Scientist: The target is a hemerythrin-like domain-containing protein from Actinomycetes.

Target sequence: MHPSHPPSGRLAALGTQLIEIHHWLREELTRLRASLDSPDVGGAALSRELRAHCVGFCAALDRHHTGEDGGAFHVLAERVPELRPVLAELSADHRIVADLLRRVDALLAEAADGRSVRAELDGLAALLESHFTYEERKLVAALNRLAGDPVELLGVTPPGNGDILERTETA

Starting binder: QKKSRVSEIFDDKLELIDPDATDEEIIKIFEEILKELLELIFELFEEIKSGGGSEETRIELKSAISIYKRFEYFYRRFVKDAEQ

In silico complex, binder last:
């Protein structure tokens, strides 16, 4: 099982880029949760490949939220001060997600069984559905009025010049 | 295939959320998840209180409570925004 890569950035509006990275994260999480349903995963230690997939997903999600906190949220707070309370709430959400990701990392480091990891990822999927929906409703229109690099502002994969996979792993 | 009871609560319900779901549809699904998590928490607590709980029961209860608290926070913010 190869780790998935996040979608490449491009010259699409930043709000569209937000929706695309959220869609990719939802789909990756769905696939990861499905892989943890295997009858062979229950009380046994996770395979190296499945653990790498879990780690890769957690890193991608953290990169996206860190990119938002340090990039797009700063720009939005300056350009649209009315959004500052919403941005503060979204950054607080990111801290809750980060705490959950640290719990997943601990479970993976302890060679915990797949059911424990699956249960945490189920809760994460529900949290992210609420968080992504709220964020999209609040920010997409404002993001579409901005210009900027989605790699820098949203933590998405940089566009390649023909070899996207090698370029997307440099961040 | 054997899933945790927490995982069973989420499986069919998250599948029902699609790109075209209205806020009201999403809220209803989230409320059903919260209701089932709370029912599970009560059931596990009663097992422990009646002296039947195992270590697995206690671990499952702790997990269910943690998930419920985090999800309820996100749910309440979503509902508040949708009502405006």
């Amino acid at each position: 099982m190869h780790p998935s890569h996040p979608p490449s950035g491009r010259l699409a509006a930043l709000g569209t880029q937000l929706i695309e990275i959220h869609h990719w994260l939802r789909e990756e999480l769905t696939r990861l949760r499905a892989s943890l349903d295997s009858p062979d995963v229950g009380g046994a230690a996770l395979s190296r490949e499945l653990r790498a997939h879990c780690v890769g997903f957690c890193a991608a999600l953290d990169r996206h939220h860190t990119g938002e906190d340090g990039g797009a949220f700063h720009v939005l707070a300056e350009r649209v001060p009315e959004l500052r309370p919403v941005l503060a709430e979204l950054s607080a959400d990111h801290r809750i997600v980060a705490d959950l990701l640290r719990r997943v990392d601990a479970l993976l480091a302890e060679a915990a069984d797949g059911r424990s990891v699956r249960a945490e990822l189920d809760g994460l999927a529900a949290l992210l559905e609420s968080h992504f929906t709220y964020e999209e409703r609040k920010l997409v229109a404002a993001l579409n009025r901005l210009a900027g690099d989605p790699v820098e502002l949203l933590g998405v994969t940089p566009p390649g010049n023909g070899d996207i996979l090698e370029r997307t792993e440099t961040a | 295939q054997k899933k945790s009871r927490v995982s069973e609560i989420f499986d069919d319900k998250l599948e029902l959320i699609d790109p075209d779901a209205t806020d009201e549809e999403i809220i209803k699904i989230f409320e059903e998840i919260l209701k089932e998590l709370l029912e599970l928490i009560f059931e596990l607590f009663e097992e422990i209180k009646s002296g039947g709980g195992s270590e697995e029961t206690r671990i499952e209860l702790k997990s269910a409570i943690s998930i419920y608290k985090r999800f309820e926070y996100f749910y309440r913010r979503f509902v508040k925004d949708a009502e405006q």

Every structure and every statement about binding here comes from computation, not experiment.

What does L14V, in the binder's first helix, do?

Colleague: Predicted binding is much weaker. Leu14 rests against target Ala125 and Ala126, whereas valine meets Glu129 instead, and binder Asp11 loses its salt bridge to target Arg118. Alanines offer only small nonpolar surfaces, which probably take leucine's reach to cover.

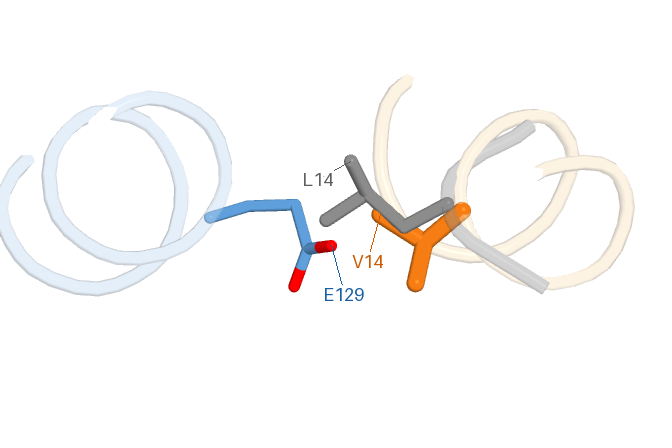
Close-up of L14V with target Glu129, showing the old side chain in gray, the new one in orange and target residues in blue. These views use one predicted model apiece and draw its polar contacts as dashes; the text follows the consensus of the predictions, so the two can differ.

Scientist: And L14I, which keeps leucine's size?

Colleague: That variant is also expected to be a much weaker binder. Isoleucine likewise trades the two alanines for target Glu129. Both replacements branch right beside the backbone, so shape seems to matter beyond size. Leu14 stays.

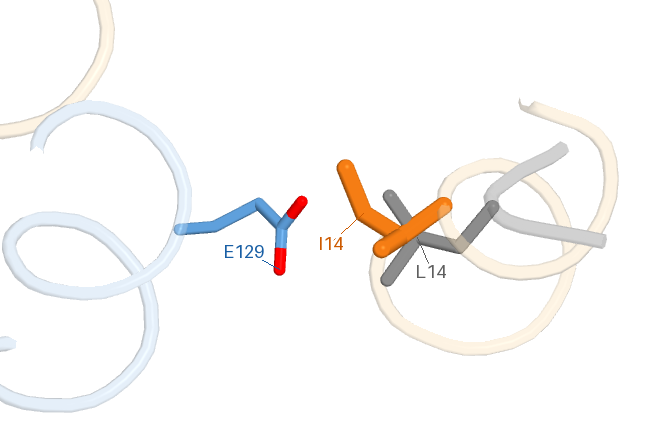
Close-up of L14I with target Glu129.

Scientist: What about F74I, in the third helix?

Colleague: Predicted binding is far weaker. Phe74 lies against target Asp93, Ile96, Leu127, Ser130 and His131, with a backbone hydrogen bond involving Ser130. The isoleucine variant cannot be placed reliably, so I can only infer that the broad ring is missed.

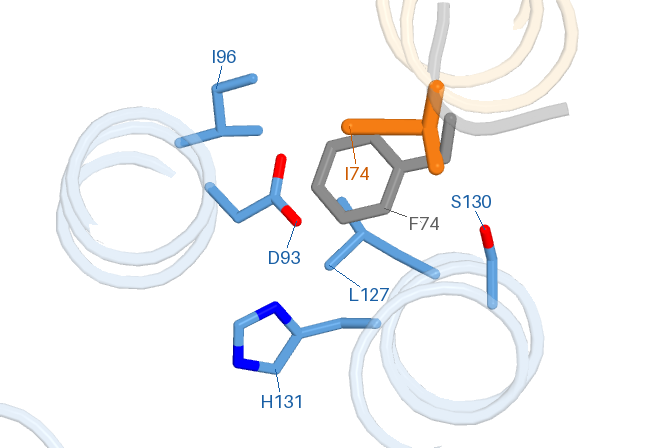
Close-up of F74I with target Asp93, Ile96, Leu127, Ser130 and His131.

Scientist: How does another ring fare there, with F74H?

Colleague: Again, predicted binding is much weaker, and the binder's position is uncertain. Histidine is smaller and more polar, so it may be a poor partner for target Ile96 and Leu127. The parent sequence keeps Phe74.

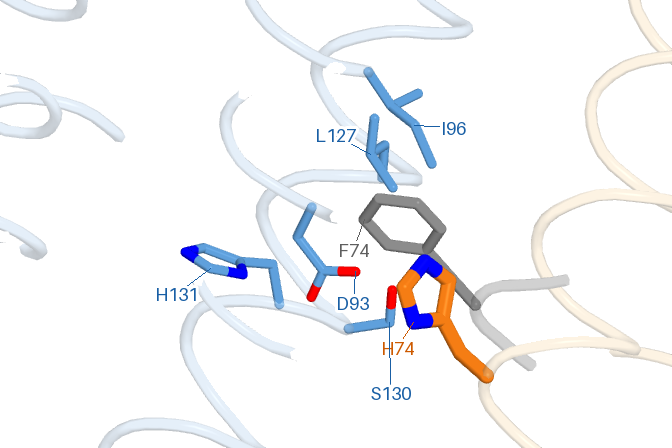
Close-up of F74H with target Asp93, Ile96, Leu127, Ser130 and His131.

Scientist: What happens with R70Y, one turn earlier?

Colleague: This is expected to be a stronger binder, and it becomes the parent sequence. Arg70 contacts target Ile96 and Leu100 and forms a salt bridge with Glu120. Tyrosine gives up the bridge but keeps both nonpolar contacts, adding Gly123, Ala126 and Leu127. A flat ring plausibly suits this hydrophobic patch better than a charged chain. The binder also shifts, bringing its Ile59 against target Arg115 and its Ser63 against Ala119, so the gain may not be purely local.

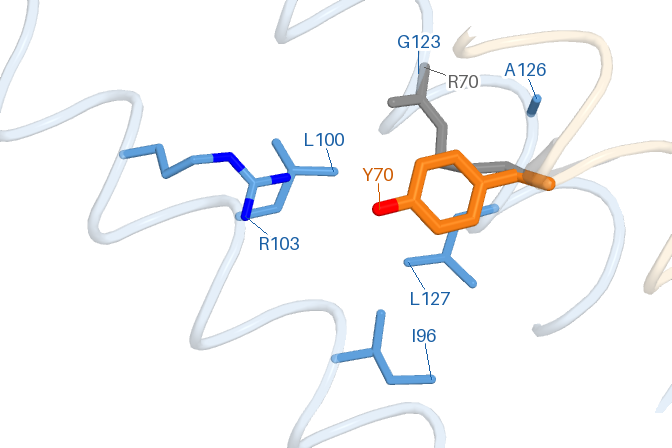
Close-up of R70Y with target Ile96, Leu100, Arg103, Gly123, Ala126 and Leu127.

Scientist: And K80R, near the end of that helix?

Colleague: Predicted binding is much stronger. Lys80 has no lasting contact with the target, while arginine forms a salt bridge with target Glu89 and a hydrogen bond with Tyr134. The charge is the same, but arginine's longer reach and multiple hydrogen-bond donors probably let it serve both partners. Binder Asp81 also gains a bridge to target Arg137. Arg80 joins Tyr70 in the parent sequence.

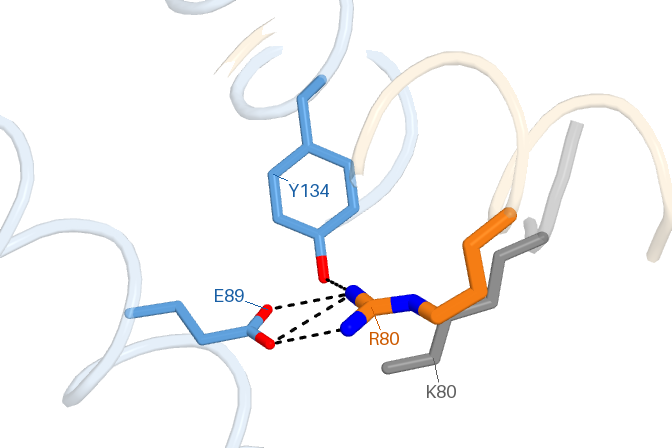
Close-up of K80R with target Glu89 and Tyr134.

Scientist: What about D18S, in a loop, together with F30Y in the second helix?

Colleague: The pair is expected to make a much weaker binder and is dropped. Neither aspartate nor serine at binder position 18 engages the target steadily. Phe30 sits against target Ser130, whereas tyrosine only grazes Glu129 and Thr133, and the Asp81 bridge to target Arg137 disappears. This variant alone cannot apportion the blame.

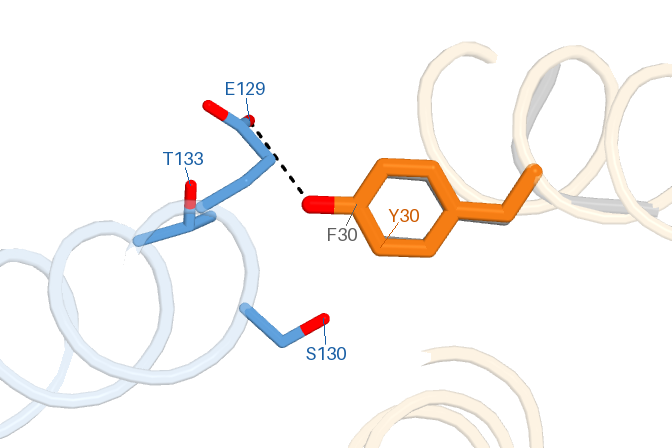
Close-up of F30Y with target Glu129, Ser130 and Thr133.

Scientist: What does E55K do in the third helix?

Colleague: Predicted binding is weaker, so Glu55 stays. Neither side chain makes a steady contact with the target, which leaves the result unexplained by contacts. The new positive charge might be unwelcome toward target Arg115, but that is conjecture.

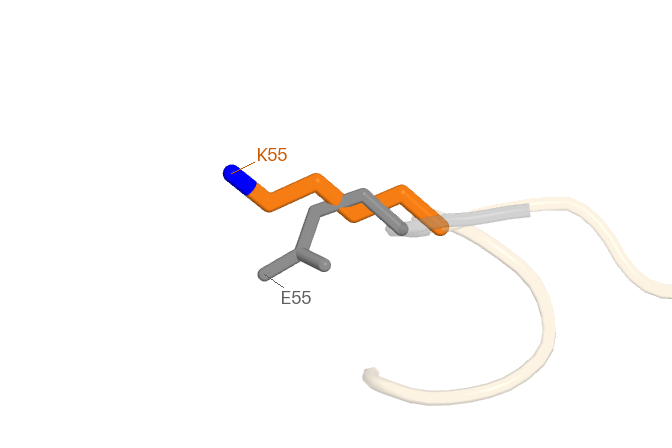
Close-up of E55K, with no target residue near enough to be drawn.

Scientist: And F30Y by itself?

Colleague: It is expected to be a weaker binder than the parent sequence. The ring again leaves target Ser130, now just brushing Glu129, perhaps because the added hydroxyl does not fit. The loss is smaller than with the pair, suggesting that D18S adds a cost in that combination. Phe30 is retained.

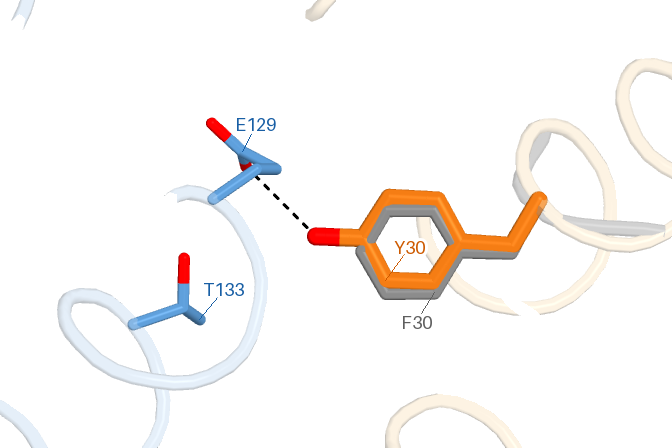
Close-up of F30Y with target Glu129 and Thr133.

Scientist: How about F74N on this parent sequence?

Colleague: Predicted binding is weaker. Asparagine keeps contact with target Ser130 but loses Asp93, Ile96, Leu127 and His131. The milder drop need not make it a better substitute than isoleucine or histidine, since the parent sequence differs. All three point to a preference for a large nonpolar ring, and Phe74 remains.

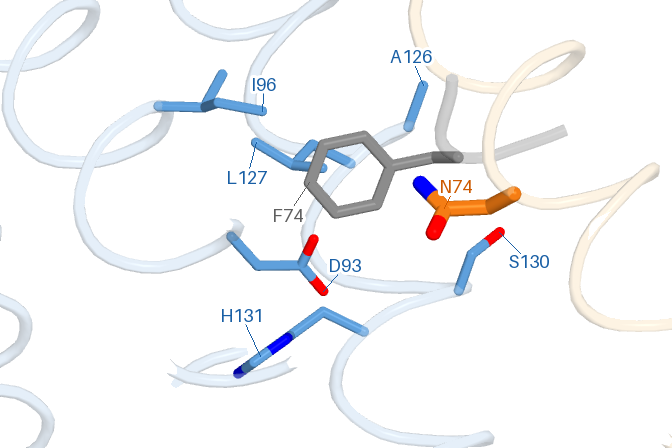
Close-up of F74N with target Asp93, Ile96, Ala126, Leu127, Ser130 and His131.

Scientist: What comes of S63H, midway along the third helix?

Colleague: The variant is expected to be a weaker binder and is set aside. Ser63 hydrogen-bonds to target Glu120. Histidine keeps that bond and also presses against Ala119 and Glu120, so the contacts show no obvious loss. Its bulk may be awkward this close to the target helix.

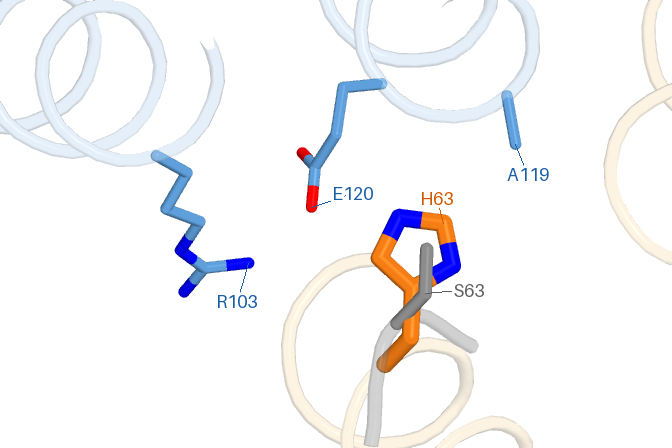
Close-up of S63H with target Arg103, Ala119 and Glu120.

Scientist: And K3T, in the loop at the binder's start?

Colleague: Predicted binding is far weaker, so Lys3 stays. In this parent sequence it forms a salt bridge with target Asp37. Threonine, short and neutral, only skims Asp37 and Arg118, and binder Arg80 loses its hydrogen bond to target Tyr134. The missing charge pair is a likely contributor.

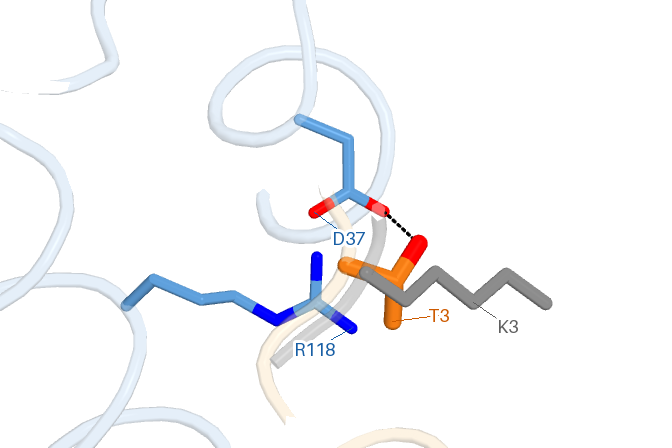
Close-up of K3T with target Asp37 and Arg118.

Scientist: What about F10R, in the first helix?

Colleague: That is expected to be a much weaker binder. Phe10 covers target Asp122, Gly123 and Ala126, while arginine makes only glancing contact with Gly123 and the binder shifts. Glycine and alanine leave a shallow surface that probably suits a flat ring, and the nearby aspartate does not rescue the arginine. Phe10 is kept.

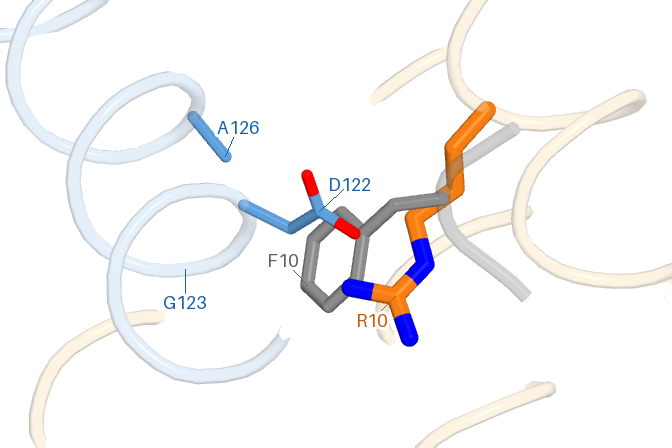
Close-up of F10R with target Asp122, Gly123 and Ala126.

Scientist: How does F78S, in the third helix, turn out?

Colleague: Predicted binding is weaker. Phe78 leans on target Thr133, but serine scarcely reaches the target, near Ser130. Binder Phe74 also loses target Ser130, and Arg80 its hydrogen bond to target Tyr134, despite new contacts elsewhere. The ring may therefore support its neighbors, and it stays.

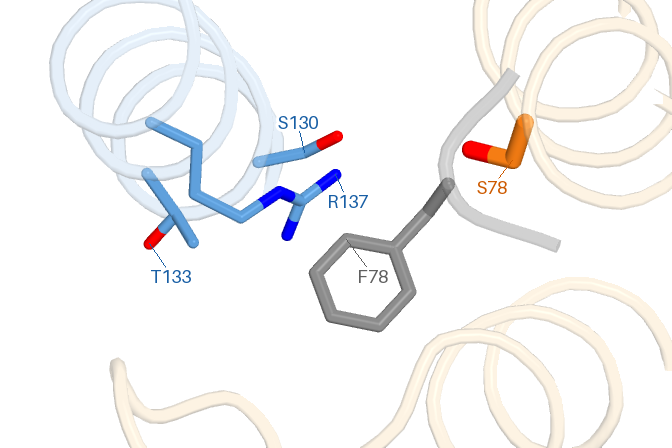
Close-up of F78S with target Ser130, Thr133 and Arg137.

Scientist: And S66Y, in the same helix?

Colleague: It is expected to be a weaker binder, so Ser66 remains. Serine has only a faint contact with target Arg103, whereas tyrosine lies against Ala119 and Glu120 and hydrogen-bonds to Glu120. Those gains do not explain the outcome. As at binder position 63, adding bulk near Glu120 brings more contact without a predicted benefit.

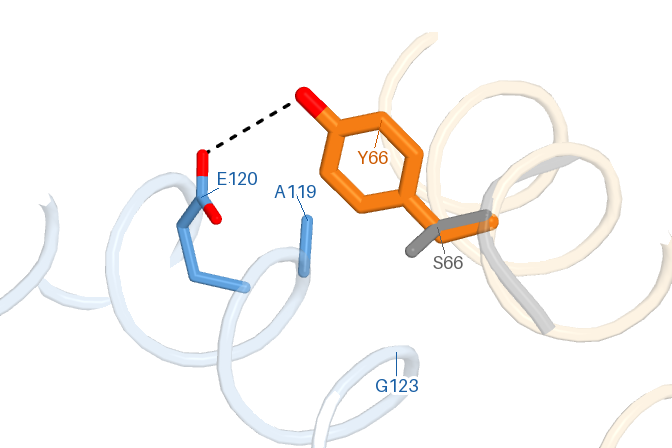
Close-up of S66Y with target Ala119, Glu120 and Gly123.

Scientist: What about I17L, in a loop, combined with I67V in the third helix?

Colleague: Predicted binding is stronger, and both mutations enter the parent sequence. Ile17 contacts target Glu129, while leucine has no steady partner. Ile67 sits over target Gly123, and the smaller valine meets Asp122 instead. Binder Glu56 also gains a salt bridge to target Arg118. The helices may settle together more comfortably, but neither mutation appears alone, so neither can take the credit.

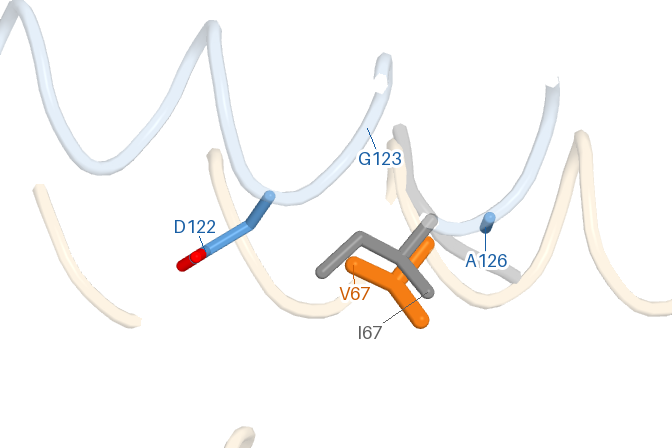
Close-up of I67V with target Asp122, Gly123 and Ala126.

Scientist: What does D81Q do near the binder's end?

Colleague: Predicted binding is much weaker, and Asp81 stays. It rests on target Tyr134 and forms salt bridges with Arg137 and Lys138. Neutral glutamine keeps only Tyr134, which suggests that this basic patch wants a negative charge. Farther away, binder Phe10 loses target Ala125 and Ala126, and binder Asp11 loses target Arg33.

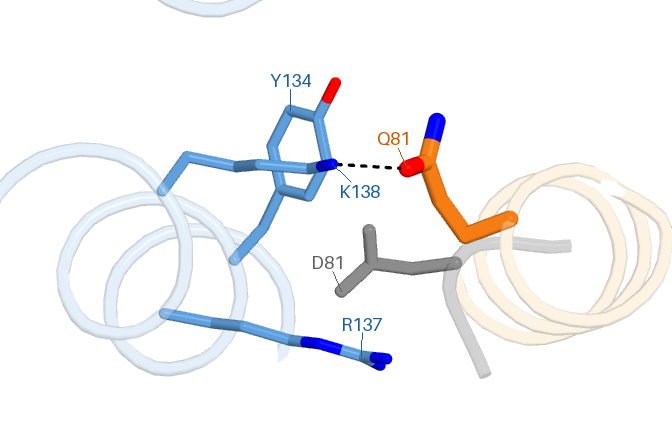
Close-up of D81Q with target Tyr134, Arg137 and Lys138.

Scientist: And D11N, in the first helix?

Colleague: This variant is expected to be a weaker binder and is not kept. Asp11 forms a salt bridge with target Arg33, while asparagine only brushes Thr30 and Arg33. Binder Glu56 also loses its bridge to target Arg118. Since the two side chains are similar in shape, charge is the likely difference.

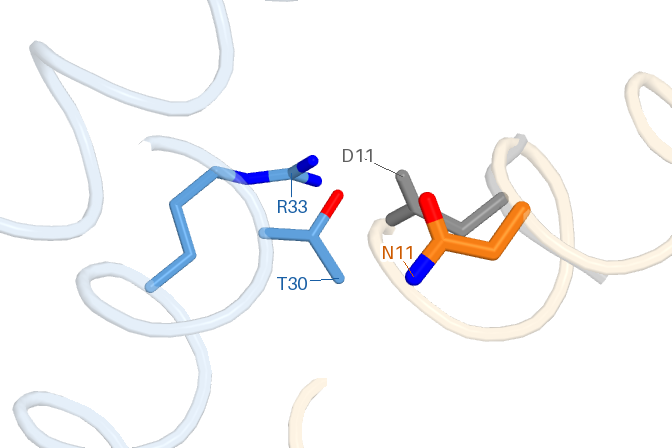
Close-up of D11N with target Thr30 and Arg33.

Scientist: Which design comes out best overall?

Colleague: The one carrying I17L, I67V, R70Y and K80R. Its predicted binding is much stronger than the starting binder's, and its interface is modelled with confidence.

Final binder: QKKSRVSEIFDDKLELLDPDATDEEIIKIFEEILKELLELIFELFEEIKSGGGSEETRIELKSAISVYKYFEYFYRRFVRDAEQ

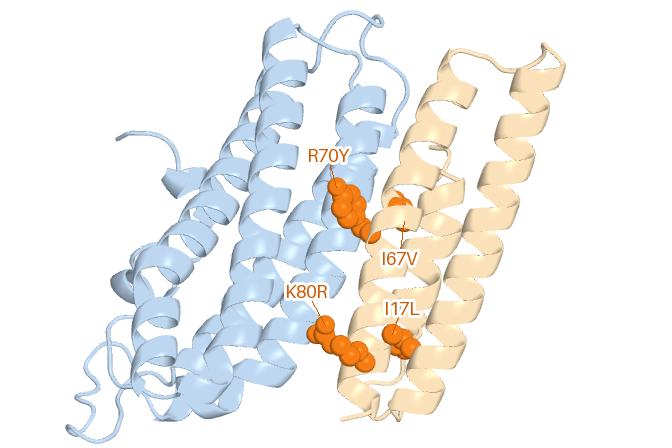
The whole final complex, with the target in pale blue, the binder in pale orange and side chains that differ from the start as orange spheres.

Scientist: So what does this target want from a binder?

Colleague: The predictions favor an aromatic center surrounded by matched charges. Binder Tyr70 covers target Ile96, Leu100, Gly123, Ala126 and Leu127, and binder Phe10 covers Ala125 and Ala126. In the final model, binder Phe74 lies against target Glu129, Ser130 and Thr133, with Phe78 against Thr133 and Arg137.

Around them, the predictions favor arginine at binder position 80, facing target Glu89 and Tyr134, and aspartates at 81, facing Arg137 and Lys138, and 11, facing Arg33. Binder Arg77 also pairs with target Glu89 and Asp93, Asp23 with Arg137, and Glu56 with Arg115 and Arg118, though no variant changes those three.

They also favor keeping binder Lys3, Leu14, Phe30 and Glu55, even though these are not among the final model's main contacts. They argue against replacing the central rings with smaller or more polar side chains, neutralizing paired charges, branching next to the backbone at binder position 14, and enlarging the serines at 63 and 66.